User: The target is a bAvd-like domain-containing protein from Hyphomicrobiales.

Target sequence: MTRDEFVNPQDLAIVEKFEKAVAYLYPIFQRCPRSHSVLRDRLIGLLFDQVGFLYQAAKSKQASKLYAADANLATLRFWLRFASSPDLKFLSHHQHKVALRHIAEAGSMLGQWIKSAKGNGRSGS

Starting binder: SIKEFLKEIISASGMTPAEVKAMLSSLLSDLNKEGKNPEDKKKNKPLKKFLKKFLKEVDKEMKKEQ

Advisor: All structures and binding effects discussed here are computed predictions, not experimental measurements.

User: True or false: swapping I2Y and M23Y together would favor binding.

Advisor: False; predicted binding weakens. In helix 1, I2 has no steady contact, while Y2 hydrogen-bonds to target D87. In helix 2, Y23 keeps methionine's contacts with target T75, F78 and W79 and adds a hydrogen bond to T75. The contacts don't explain the decline, and neither swap can be blamed alone.

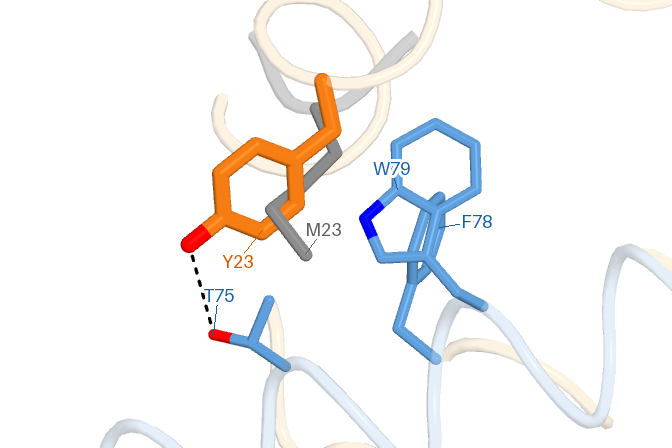
M23Y with target T75, F78 and W79, showing the old side chain in gray, the new in orange and the target's residues in blue. Each close-up shows one of several predicted models, with close polar atoms joined by dashes; the description keeps to bonds found in a majority of the models.

User: Is E8G a neutral change for binding?

Advisor: No, it's predicted to be beneficial, and this mutant becomes the parent sequence. E8, in helix 1, lies against target R81 and forms a salt bridge with it, whereas glycine hardly reaches it. The contacts don't account for the gain, though that salt bridge appears dispensable.

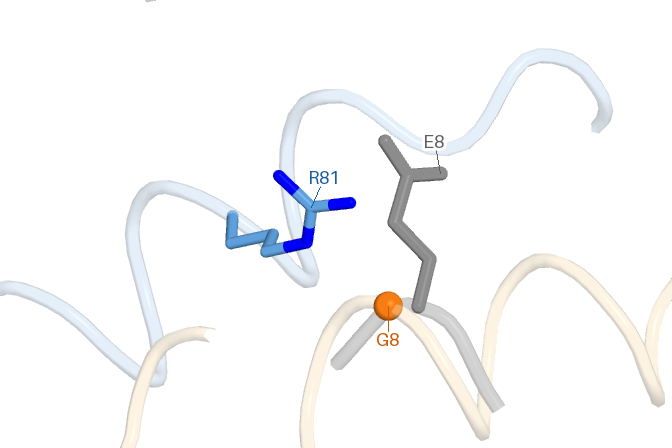
E8G with target R81.

User: Is M23Q likely to make the binder stickier?

Advisor: No, it's predicted to be much less sticky. Glutamine stays against target F78 and W79 and hydrogen-bonds to W79, but loses T75. Binder S26 also loses its backbone hydrogen bond to target R42. A polar amide probably suits this aromatic patch less than methionine does.

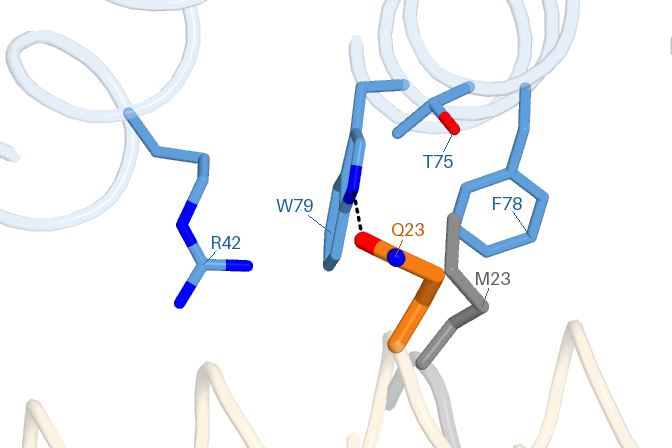
M23Q with target R42, T75, F78 and W79.

User: How should L27F rank against the parent sequence?

Advisor: Far below it in predicted binding. L27, in helix 2, nestles against target L39, R42 and W79. Phenylalanine keeps these and adds V38, but neighboring binder S26 loses its hydrogen bonds to R42, suggesting that the ring crowds the site.

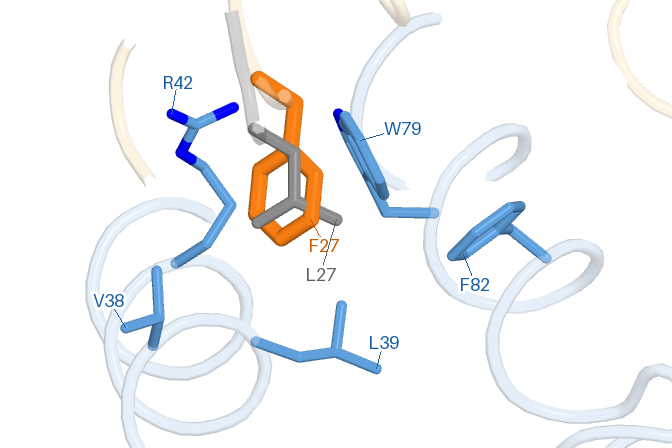
L27F with target V38, L39, R42, W79 and F82.

User: True or false: L51I would favor binding.

Advisor: False; it's predicted to disfavor binding strongly. L51, in helix 3, rests on target F82, which isoleucine only grazes. Branching closer to the backbone probably spoils the fit, even though binder M15 and L47 pick up target A74 and F82, respectively.

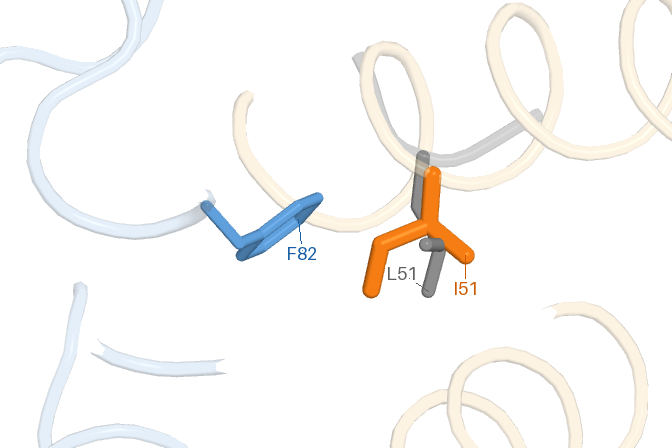
L51I with target F82.

User: Is I9D neutral as far as binding goes?

Advisor: No, it's predicted to be very detrimental. I9, in helix 1, sits against target F78 and R81, while the aspartate mutant can't be placed reliably. Burying a charge beside an aromatic ring is a plausible cause, even with an arginine nearby.

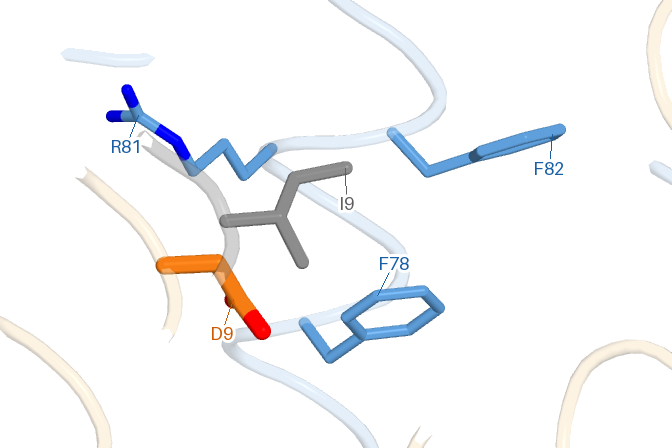
I9D with target F78, R81 and F82.

User: Would F5L make the binder stickier?

Advisor: No, the prediction is less sticky. F5, in helix 1, spans target R81, F82, S84, S85 and P86, while leucine reaches only R81 and S85. A broad ring seems to cover this junction of helix and loop better.

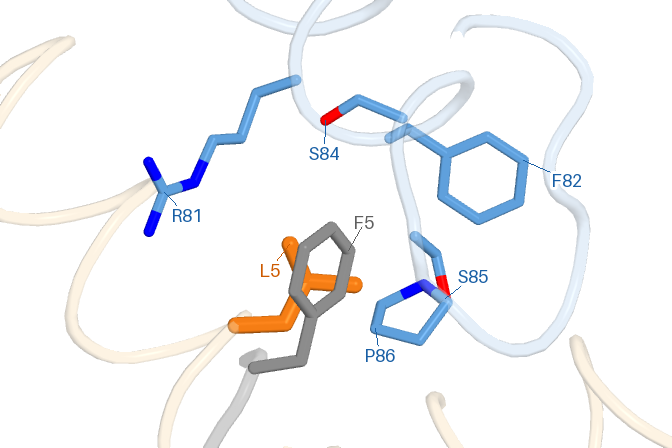
F5L with target R81, F82, S84, S85 and P86.

User: Where does the M23L mutant rank?

Advisor: Below the parent sequence in modelled binding. Leucine keeps target F78 and W79 but loses T75, and binder F50 loses target S85. The drop is smaller than with glutamine, so being nonpolar probably helps here, with methionine's long, flexible chain fitting better still.

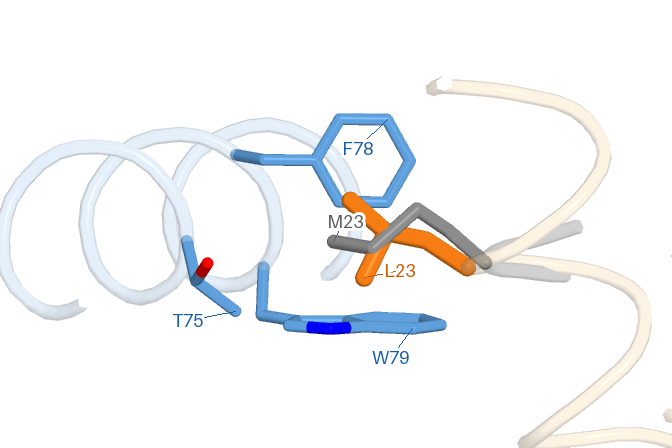
M23L with target T75, F78 and W79.

User: True or false: V20A would improve binding.

Advisor: False; binding is expected to weaken. Both valine and alanine touch target F78 from helix 2, and binder I9, S13 and M15 even gain contacts. That leaves the result unexplained, though alanine may simply cover less of the ring.

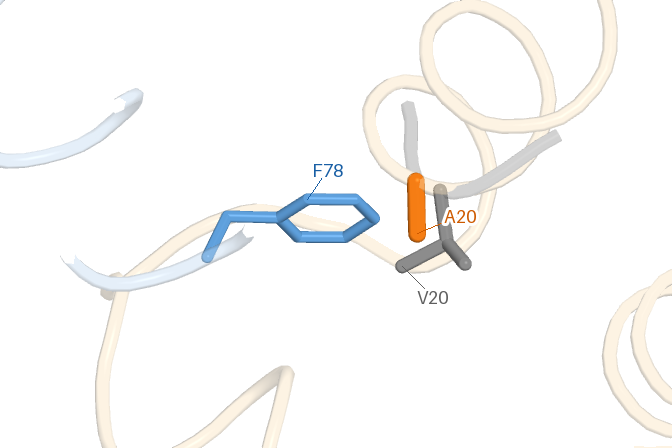
V20A with target F78.

User: Is L47Q a neutral swap?

Advisor: No, it's detrimental in the predictions. L47, in helix 3, leans on target L88. Glutamine instead touches target H36 and hydrogen-bonds to the backbone of target S35, while binder L27 loses target L39. The polar bond apparently doesn't repay the lost hydrophobic contacts.

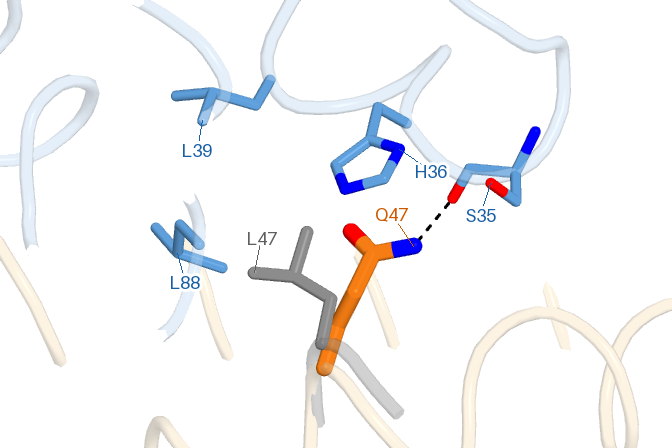
L47Q with target S35, H36, L39 and L88.

User: Is F50L likely to make the binder stickier?

Advisor: Yes, it's predicted to be stickier, and the parent sequence now carries E8G and F50L. In helix 3, F50 meets target F82, S85 and D87, whereas leucine meets D87 and L88. Target F82 gains binder L47 and loses binder F5. Leucine may sit more comfortably against the target's loop.

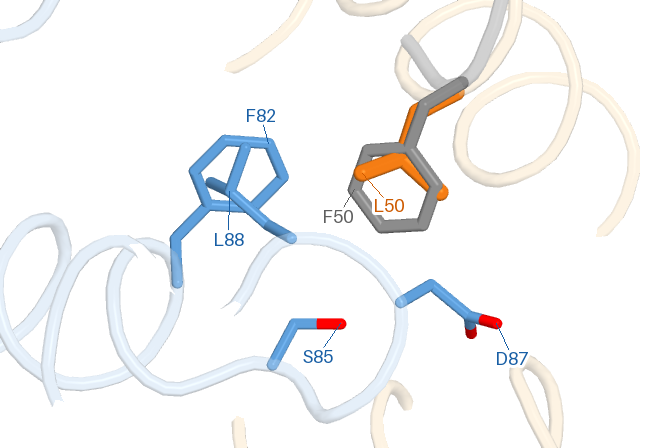
F50L with target F82, S85, D87 and L88.

User: How does L50M compare with that parent sequence?

Advisor: Its predicted binding ranks far lower. Methionine keeps target D87 and L88 and adds F82, so the contacts offer no clear reason. Leucine's compact, branched shape may suit this spot better than either a flexible chain or a ring.

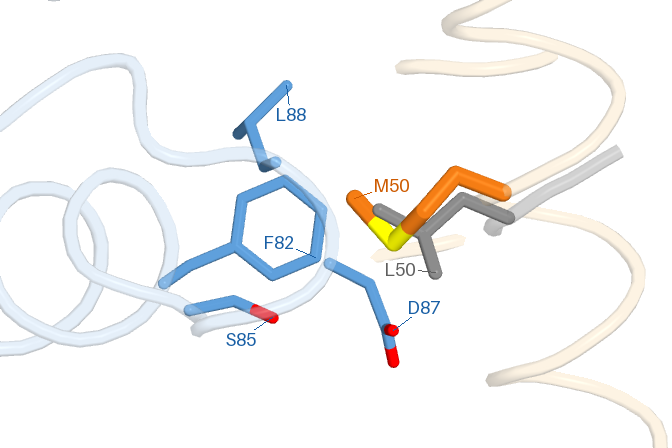
L50M with target F82, S85, D87 and L88.

User: True or false: F54L would favor binding.

Advisor: False; computed binding declines. Either side chain touches target F82 from helix 3, but contacts shift elsewhere. Some are gained, while binder F5 loses target P86, binder L24 loses target W79, and binder S26 loses its backbone hydrogen bond to target R42. The larger ring may help keep the helices seated.

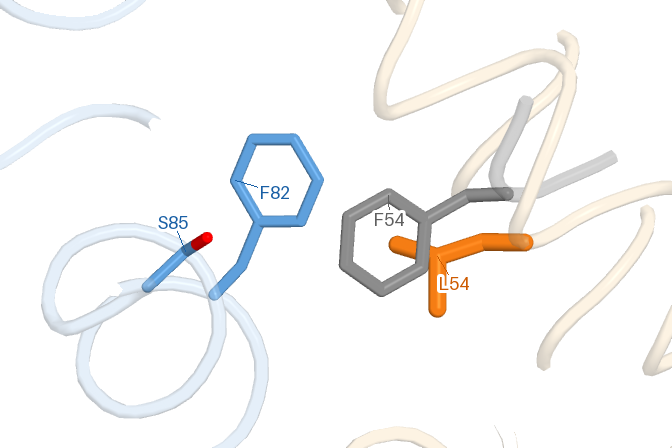
F54L with target F82 and S85.

User: Does S26K leave binding unchanged?

Advisor: No, it's predicted to do substantial harm. S26, in helix 2, hydrogen-bonds to target R42 through its backbone and side chain. Lysine gives this up and puts a positive charge beside the arginine, which probably repels it.

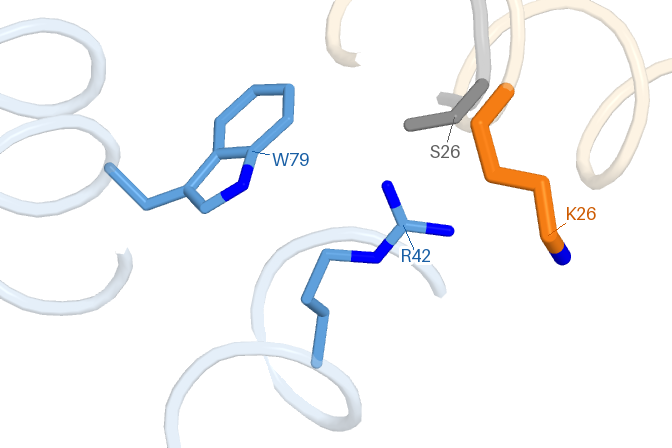
S26K with target R42 and W79.

User: With L50 in place, would L27F make the binder stickier?

Advisor: No, it's again predicted to be far less sticky. The ring adds target V38 to leucine's contacts, and binder S26 once more loses its hydrogen bonds to target R42. The repeat supports crowding as the cause.

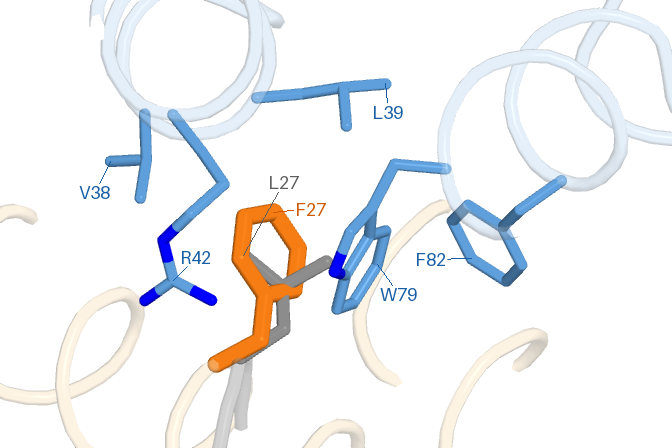
L27F with target V38, L39, R42, W79 and F82.

User: How should L27W be ranked?

Advisor: Far below the parent sequence in predicted binding. Leucine fits against target L39, R42 and W79, but the tryptophan mutant yields no trustworthy arrangement. Its bulkier rings probably don't fit either.

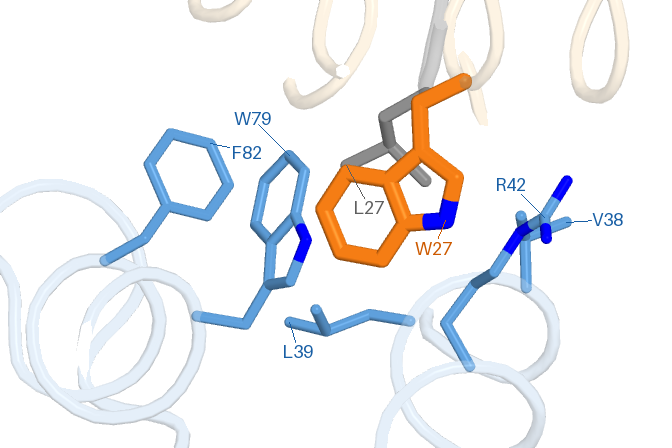
L27W with target V38, L39, R42, W79 and F82.

User: True or false: F5Y and I9L together would favor binding.

Advisor: True, by prediction, and both join the parent sequence. Y5 keeps phenylalanine's contacts with target R81, S85 and P86 and adds hydrogen bonds to S84 and the R81 backbone. L9 keeps target F78 and R81 and adds F82. The backbone of binder G8 also hydrogen-bonds to R81. Tyrosine's hydroxyl and leucine's shape could each help, but their effects can't be separated.

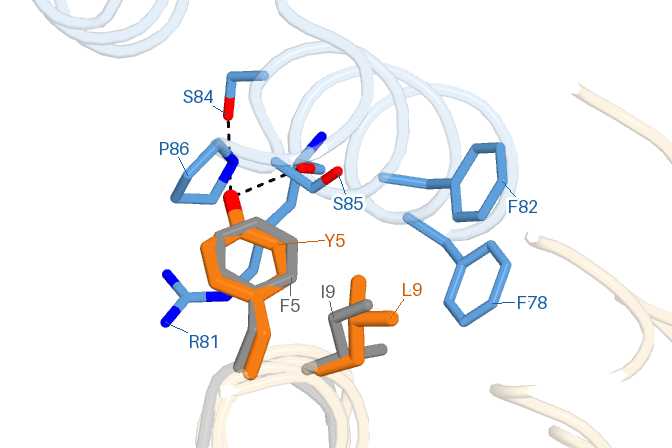
F5Y and I9L with target F78, R81, F82, S84, S85 and P86.

User: Which design is best overall?

Advisor: The one carrying F5Y, E8G, I9L and F50L. Its predicted binding is far better than the starting binder's, and its interface is modelled with confidence.

Final sequence: SIKEYLKGLISASGMTPAEVKAMLSSLLSDLNKEGKNPEDKKKNKPLKKLLKKFLKEVDKEMKKEQ

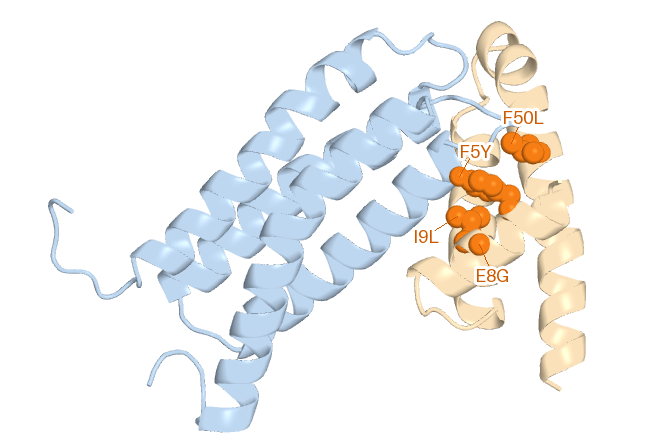
The final complex, with the target pale blue, the binder pale orange and side chains that differ from the start as orange spheres.

User: What does this target want from a binder?

Advisor: The predictions favor closely fitted nonpolar side chains over the target's F78, W79 and F82, supplied by binder L9, V20, M23, L24, L27, L51 and F54. Along the target's stretch from R81 to L88, they favor an aromatic ring at binder position 5, with tyrosine doing well alongside L9, and leucines at 47 and 50. Glycine beats glutamate at binder position 8. Target R42 is met by hydrogen bonds from binder S26 and a salt bridge from binder D30, though D30 is never varied.

On the binder, the predictions argue against large rings at 27, a positive charge at 26, aspartate at 9, glutamine at 23 or 47, and smaller side chains at 5, 20 or 54. Even conservative swaps such as M23L, L50M and L51I weaken predicted binding, so shape appears to matter more here than simply adding contacts.